The surface this binder covers is a patch of helices and adjoining loops on a bacterial SpoIIAA-like protein, of which the sequence below may be a single domain. The binder is a helical miniprotein of 94 residues.

Target sequence: MTDLKVIKTDWEPANRLIVTHISGDLDKEDVIRWEESLQAALDQVEDGGTFRIFVNLHGFTALNFDAHKHFRNIIPLTLAEYGWRVGYVAMFEEEASGLVLSSKRNIRCLAAAHCHQDETKIAKYESLYSSPNERFFTDPEMAEAWIRSIA

Starting binder: MSEKLKKAKKYLKIVKKYKKRFYSKDKNIDYEKEVEKIEAMASEVGLRFIKNMAKDIKSDLKSKERESMYEFLLDLFEEKLEELIEELEEEEEQ

Computed backbone of the complex, before any changes:
Amino acid sequence: MTDLKVIKTDWEPANRLIVTHISGDLDKEDVIRWEESLQAALDQVEDGGTFRIFVNLHGFTALNFDAHKHFRNIIPLTLAEYGWRVGYVAMFEEEASGLVLSSKRNIRCLAAAHCHQDETKIAKYESLYSSPNERFFTDPEMAEAWIRSIA
Amino acid sequence: MSEKLKKAKKYLKIVKKYKKRFYSKDKNIDYEKEVEKIEAMASEVGLRFIKNMAKDIKSDLKSKERESMYEFLLDLFEEKLEELIEELEEEEEQ
Repeated sequence: MTDLKVIKTDWEPANRLIVTHISGDLDKEDVIRWEESLQAALDQVEDGGTFRIFVNLHGFTALNFDAHKHFRNIIPLTLAEYGWRVGYVAMFEEEASGLVLSSKRNIRCLAAAHCHQDETKIAKYESLYSSPNERFFTDPEMAEAWIRSIA
Repeated sequence: MSEKLKKAKKYLKIVKKYKKRFYSKDKNIDYEKEVEKIEAMASEVGLRFIKNMAKDIKSDLKSKERESMYEFLLDLFEEKLEELIEELEEEEEQ
């Protein structure tokens, strides 16, 4: 069990890259802070712009069901606002039925790298839901190298 | 090896199998039956928090969130089984 919480989101305009990182045992308030940090970074992207995103969840565990329920919707719903349907939404058909893609401020998400420590989950997501512009990793260094390379 | 340790290792293998089935998009998962099995397994190894969570989840399996609740239960049970196994192995090596 890690004791250190990480909640950080950065926008790198030169690289058109949002790097968002959570780690540690997070409760719902922590997850809300993460969601706010993600929105703050997205607010920095100019109207009509583009971004790619590195979603680094390596070391993250939701502390309870309330945190987990809030957490799991953040990336799918947020990226859908920018025209991106994450591939793993297909795992959750009942919840996915309401997902609507839009073009908030004419900004588009062009690629996503996802990182998490769970080898079983990641192997299946990579096998079933990856694409040329969406990949799943257990190693955060590999995930970062990949998402930076496709620009 | 203690009986509890043997059970914990057996149940960890079962949980990993359930996770592989879940992530393979198996549409034939009987969530109520599998959550009941998890509740029993957690009880057998003294993981009360997991047992209670499984019991609470059964009341919500009709909701649109059932898959996410099941996923969370599997992830947490796996984690706690791994911790329990490490703890028990250290006790037997003393």

Every structure and outcome here is a computer prediction, with nothing measured in a lab. Each step edits the baseline, meaning the best design so far, and its edits carry forward only if they improve on it.

## Step 1: Lys27

Problem: What does isoleucine do in place of Lys27, in a binder loop?

Solution: It scores level with the baseline. The starting binder has no reliable placement on the target, and the isoleucine finds no lasting contact.

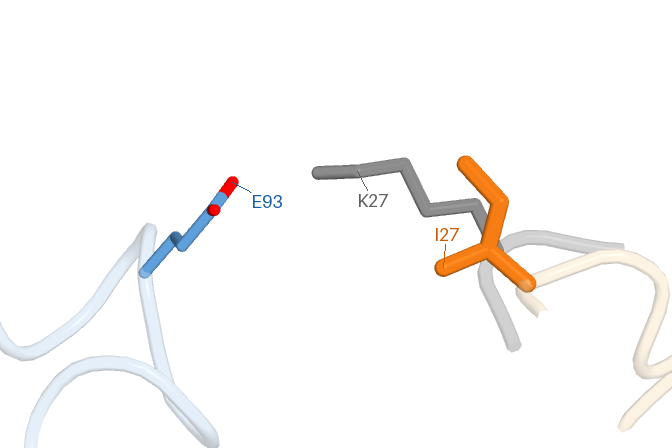
Isoleucine in place of Lys27 with target Glu93, showing the old side chain in gray, the new in orange and the target in blue. Throughout, dashed lines are the polar contacts of just the one model drawn; the discussion ignores those that don't recur across predictions.

## Step 2: Lys19 and Asp75

Problem: Does it help to put leucine in place of Lys19 in helix 1 and asparagine in place of Asp75 in helix 4?

Solution: No, the pair scores below the baseline. Two charges disappear, but neither design docks clearly enough for contacts to explain why.

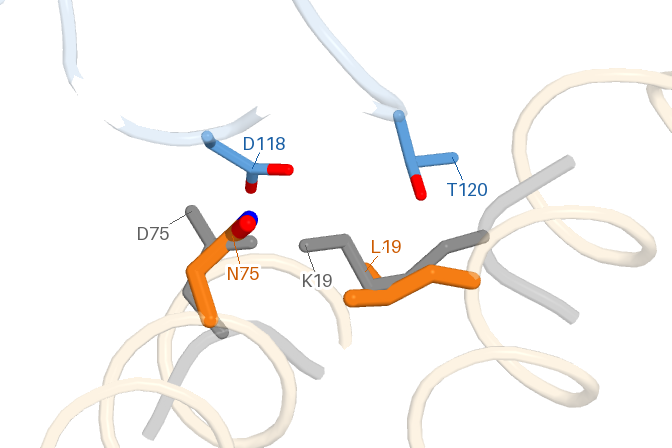
Leucine and asparagine in place of Lys19 and Asp75, with target Asp118 and Thr120.

## Step 3: Lys19 and Phe22

Problem: How does helix 1 fare with tyrosine in place of Lys19 and methionine in place of Phe22?

Solution: The design scores below the baseline. One site gains an aromatic ring and the other loses one, while the binder's placement stays uncertain.

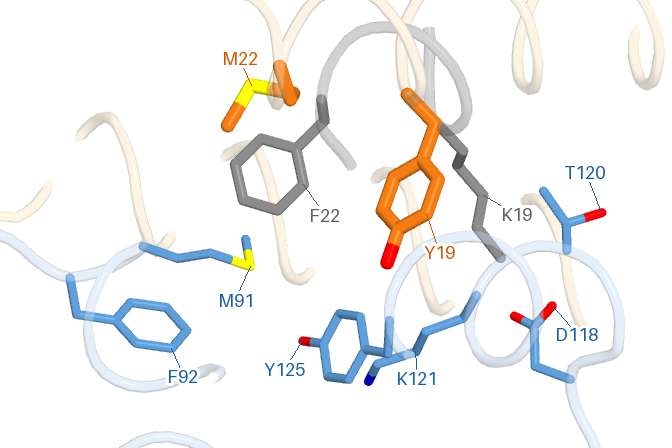
Tyrosine and methionine in place of Lys19 and Phe22, with target residues including Met91, Phe92 and Asp118.

## Step 4: Tyr23 and Ser24

Problem: What about glutamate in place of Tyr23 and lysine in place of Ser24, also in helix 1?

Solution: This too scores below the baseline. The added charges bring no dependable interface, so the starting design stays.

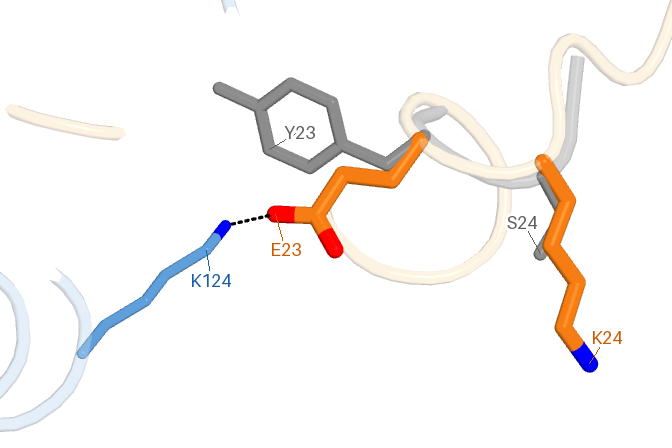
Glutamate and lysine in place of Tyr23 and Ser24, with target Lys124 and the old binder overlaid on the new pose.

## Step 5: Lys64 and Glu78

Problem: What follows from arginine in place of Lys64, in a loop, and asparagine in place of Glu78, in helix 4?

Solution: The pair scores above the baseline and is kept. The binder now takes a defined position, with Arg64 resting against target Glu94 in a salt bridge, a pairing of opposite charges. Binder Asn78 has no steady partner. The bridge is a plausible cause, though the edits are not tested separately.

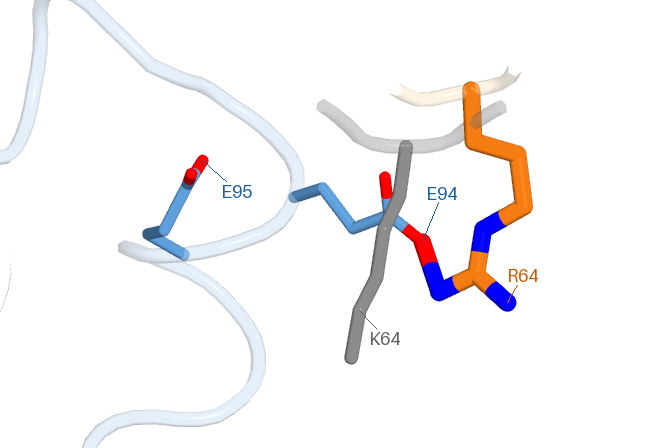
Arginine in place of Lys64, with target Glu94 and Glu95.

## Step 6: Ser24 and Phe72

Problem: What happens with aspartate in place of Ser24 and, in helix 4, leucine in place of Phe72?

Solution: The result scores below the baseline, and its docking becomes uncertain. In the baseline, Ser24 hydrogen-bonds to target Lys124, while Phe72 nestles against target Ala62, Asn64, Phe65 and His68. Disturbing either could account for the drop.

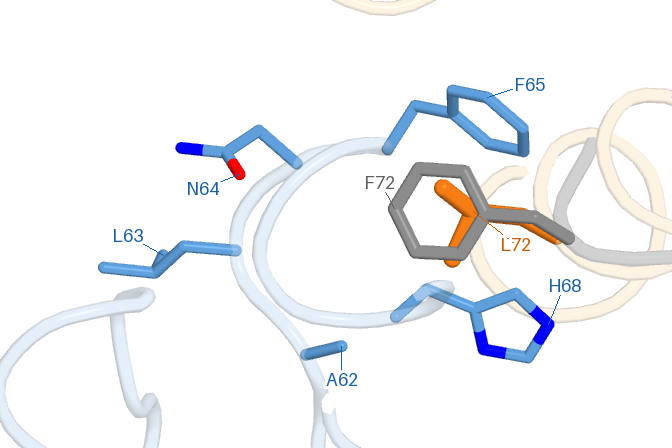
Leucine in place of Phe72, with target Ala62, Leu63, Asn64, Phe65 and His68.

## Step 7: Phe72 and Glu79

Problem: How does leucine in place of Phe72 fare alongside aspartate in place of Glu79, both in helix 4?

Solution: Again the design scores below the baseline, with no reliable placement. Binder Glu79 touches and hydrogen-bonds to target Thr61, which the shorter aspartate may not reach. The shared leucine also hints that position 72 needs a broad, flat ring.

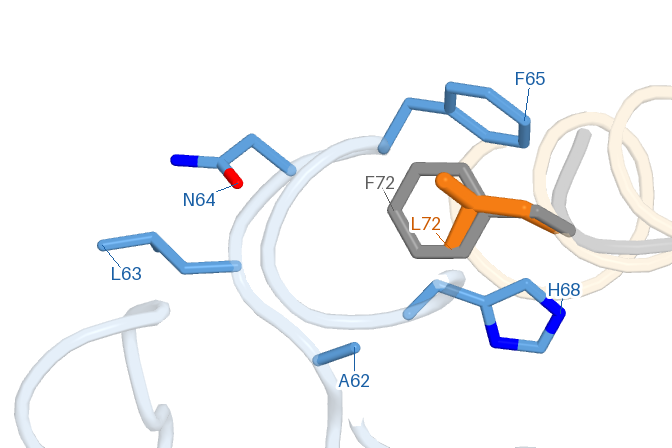
Leucine in place of Phe72, shown with target Ala62 through Phe65 and His68.

## Step 8: Lys20

Problem: What does reversing a charge in helix 1 do, with aspartate in place of Lys20?

Solution: It scores above the baseline and carries forward. The lysine only grazes target Thr120 and Lys124, whereas aspartate forms a salt bridge with Lys124. This lone edit earns the credit, probably by turning repulsion into attraction. Elsewhere, binder Glu65 settles against target Phe65, and binder Ser68 stops packing against target Arg72.

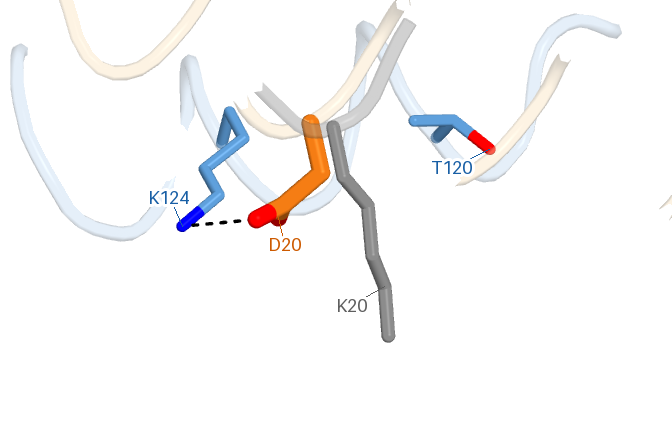
Aspartate in place of Lys20, with target Thr120 and Lys124.

## Step 9: Lys19 and Phe72

Problem: What comes of asparagine in place of Lys19 and histidine in place of Phe72?

Solution: The variant scores far below the baseline and loses its defined position. Baseline Lys19 bridges to target Asp118 and leans on Thr120. Histidine keeps a ring at 72, but a smaller, more polar one that may fit poorly beside target Phe65 and His68. Either edit could contribute.

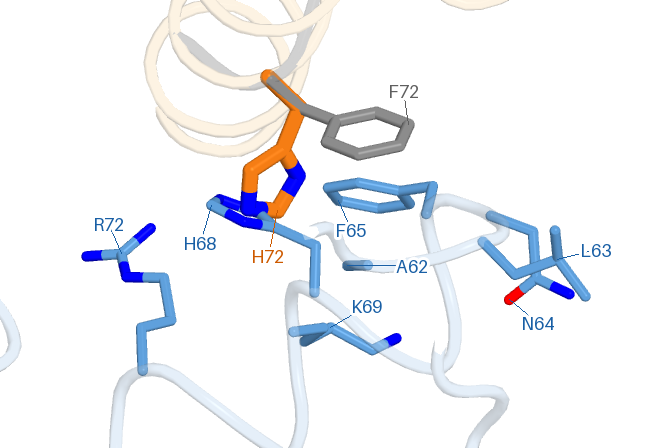
Histidine in place of Phe72, overlaid on the earlier pose, with target residues including Phe65 and His68.

## Step 10: Phe22 and Glu65

Problem: Is anything gained from isoleucine in place of both Phe22 and Glu65, the latter in helix 4?

Solution: No, this scores below the baseline. Phe22 lies against target Met91, which Ile22 hardly reaches. Glu65 touches target Phe65 and bridges to Lys69, while Ile65 meets target Lys69 and Arg72 with no charge to offer them. Packing appears elsewhere on target Phe65 and Phe92, but binder Lys19, Ser24 and Lys25 lose contacts, suggesting an unfavorable shift.

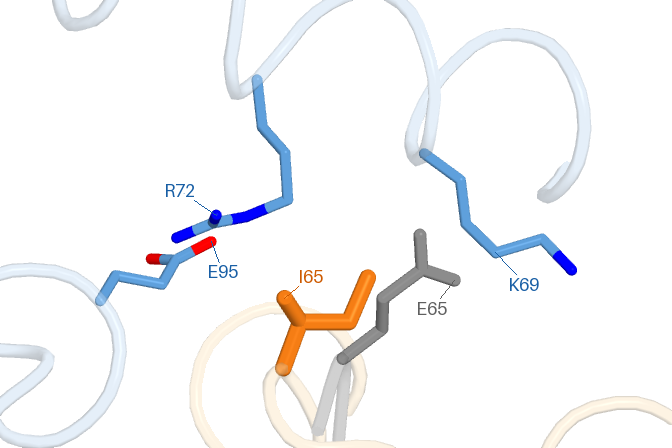
Isoleucine in place of Glu65, with target Lys69, Arg72 and Glu95 and the old binder overlaid on the new pose.

## Step 11: Phe22 and Glu71

Problem: How about leucine in place of Phe22 and, in helix 4, tyrosine in place of Glu71?

Solution: Together they score far below the baseline, leaving no trustworthy docking. Glu71 hydrogen-bonds to target His68, touches Phe92 and bridges to Lys121. A bulky, neutral tyrosine cannot supply that bridge, and leucine may cover target Met91 less well than phenylalanine.

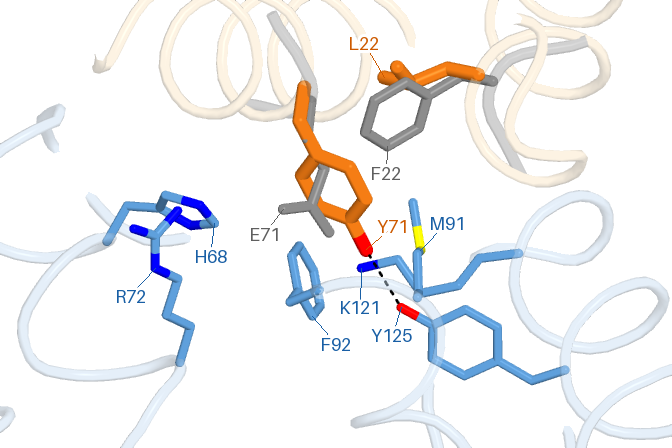
Tyrosine and leucine in place of Glu71 and Phe22, with target residues including His68, Met91 and Lys121.

## Step 12: Glu65 and Glu71

Problem: What is the effect of aspartate in place of Glu65 and isoleucine in place of Glu71?

Solution: The design scores below the baseline. Asp65 keeps the contacts with target Phe65 and Lys69 and adds a salt bridge to target Arg72. Ile71, however, holds none of the glutamate's partners, making it the likelier cause.

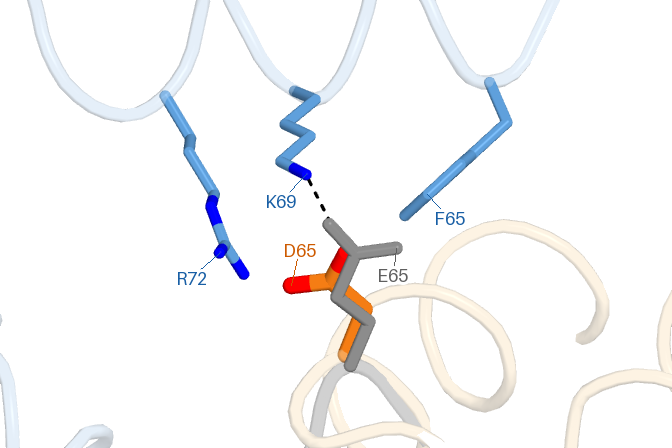
Aspartate in place of Glu65, with target Phe65, Lys69 and Arg72.

## Step 13: Glu34 and Glu79

Problem: Does it help to put serine in place of Glu34, in helix 2, and lysine in place of Glu79?

Solution: Yes, the pair scores above the baseline and is kept. Position 34 has no stable target contact before or after. Lys79 preserves the packing and hydrogen bond with target Thr61 and adds a salt bridge to target Asp25, the probable source of the gain. Meanwhile binder Glu71 packs against target His68, and binder Asp75 loses its bridge to target Lys121.

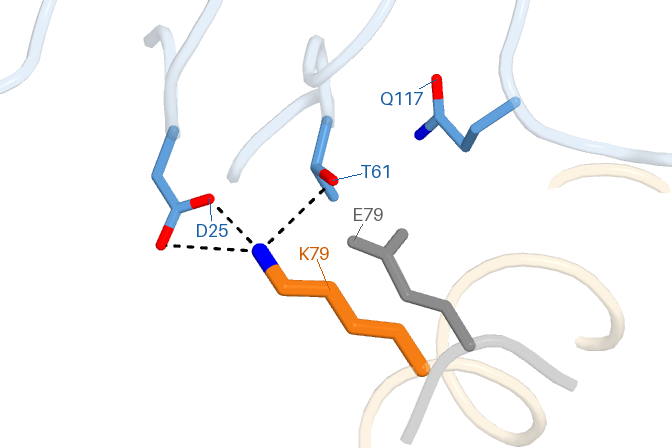
Lysine in place of Glu79, with target Asp25, Thr61 and Gln117.

## Step 14: Ser68 and Asp75

Problem: How does helix 4 respond to leucine in place of Ser68 and glutamate in place of Asp75?

Solution: This version scores above the baseline and replaces it. Ser68 touches target Phe65 and hydrogen-bonds to target Arg72, whereas leucine lays a larger nonpolar surface against both. The longer Glu75 restores the bridge to target Lys121, though it remains near the like charge of target Asp118.

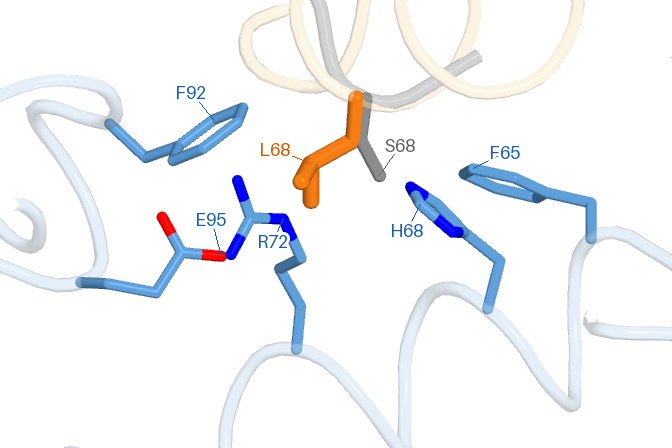
Leucine in place of Ser68, with target residues including Phe65 and Arg72.

## Step 15: Lys16

Problem: What does arginine do in place of Lys16, in helix 1?

Solution: It scores about even with the baseline and is not kept. Both side chains merely brush target Thr120. A new bridge between binder Lys27 and target Glu93 brings no evident benefit.

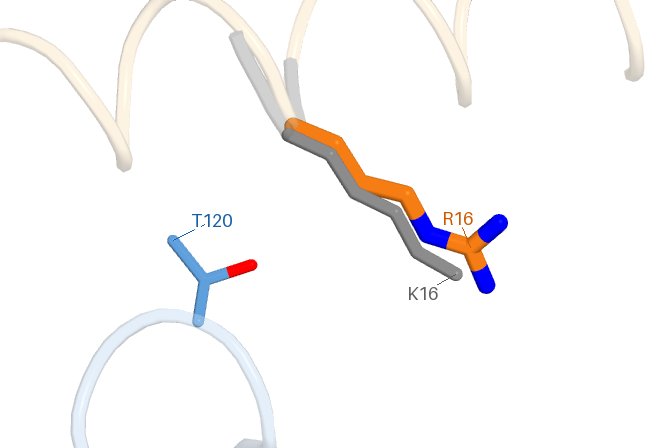
Arginine in place of Lys16, with target Thr120.

## Step 16: Ser24 and Glu65

Problem: What results from arginine in place of Ser24 and tyrosine in place of Glu65?

Solution: The combination scores below the baseline. Position 24 gives up its hydrogen bond to target Lys124, and position 65 its salt bridge to target Lys69. The larger side chains still touch those lysines, but packing seems a poor substitute for polar pairing.

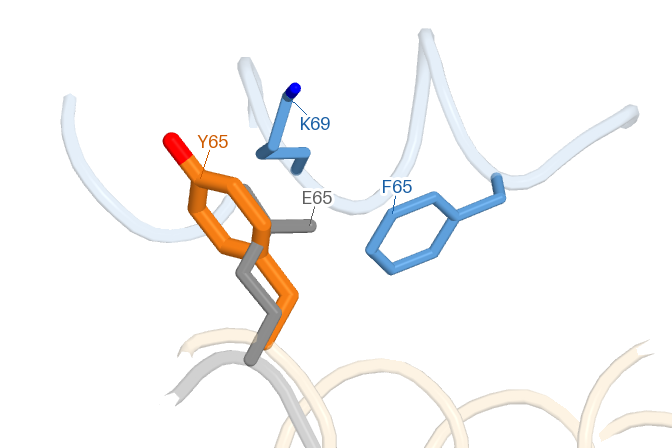
Tyrosine in place of Glu65, with target Phe65 and Lys69.

## Step 17: Lys37 and Glu75

Problem: What happens with glutamate in place of Lys37, in helix 2, and aspartate in place of Glu75?

Solution: The design scores on a par with the baseline, which stays. Position 37 has no steady partner either way. Asp75 remains near target Asp118, and binder positions 71 and 75 both lose their bridges to target Lys121. That this costs so little suggests Leu68 supplies most of the gain in step 14.

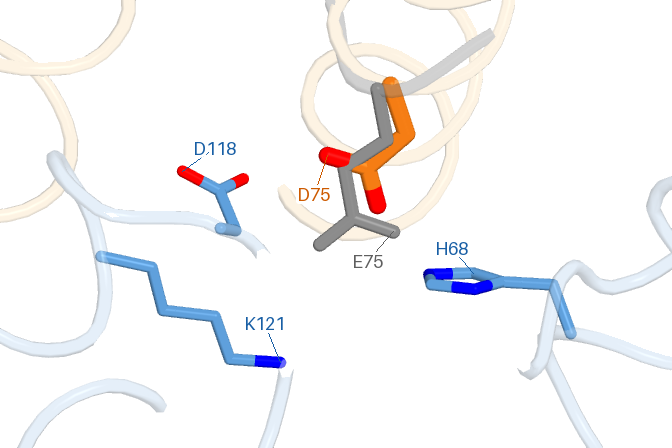
Aspartate in place of Glu75, with target His68, Asp118 and Lys121.

## Step 18: Lys16 and Lys19

Problem: How do arginine in place of Lys16 and alanine in place of Lys19 fare?

Solution: They score roughly level with the baseline and are dropped. Position 16 still only skims target Thr120. Ala19 keeps the packing on Thr120 but loses the bridge to target Asp118, so that bridge appears dispensable.

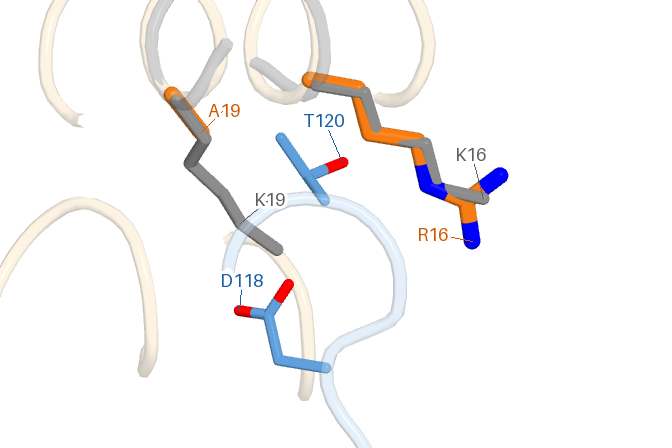
Alanine and arginine in place of Lys19 and Lys16, with target Asp118 and Thr120.

## What the target wants

The best design comes from step 14. It scores far above the start, has a confidently predicted interface, and carries Asp20, Ser34, Arg64, Leu68, Glu75, Asn78 and Lys79.

Final binder: MSEKLKKAKKYLKIVKKYKDRFYSKDKNIDYEKSVEKIEAMASEVGLRFIKNMAKDIKSDLKSRERELMYEFLLELFNKKLEELIEELEEEEEQ

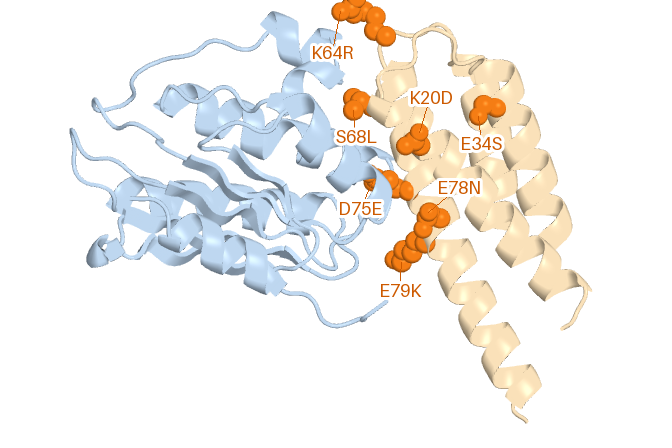
The final complex, with the target in pale blue, the binder in pale orange and side chains that differ from the start as orange spheres.

On binder helix 4, the predictions favor a nonpolar center, with Leu68, Met69 and Phe72 gathered around target Phe65. Matching charges flank it: an acid at 65 for target Lys69, glutamate at 71 for target His68 and Lys121, and lysine at 79 for target Asp25 and Thr61. Either acid seems to serve at 75. The early bridge from binder Arg64 is not among the final contacts.

On helix 1, they favor aspartate at 20 and a small hydrogen-bonding serine at 24, both facing target Lys124. Aromatic rings supply packing, Phe22 against target Met91 and Tyr23 against target Lys121, Lys124 and Tyr125.

The predictions argue against replacing the phenylalanines at 22 and 72, removing the acids at 65 and 71, or keeping lysine at 20. Only the last rests on an isolated edit, so the others are inferences from paired edits.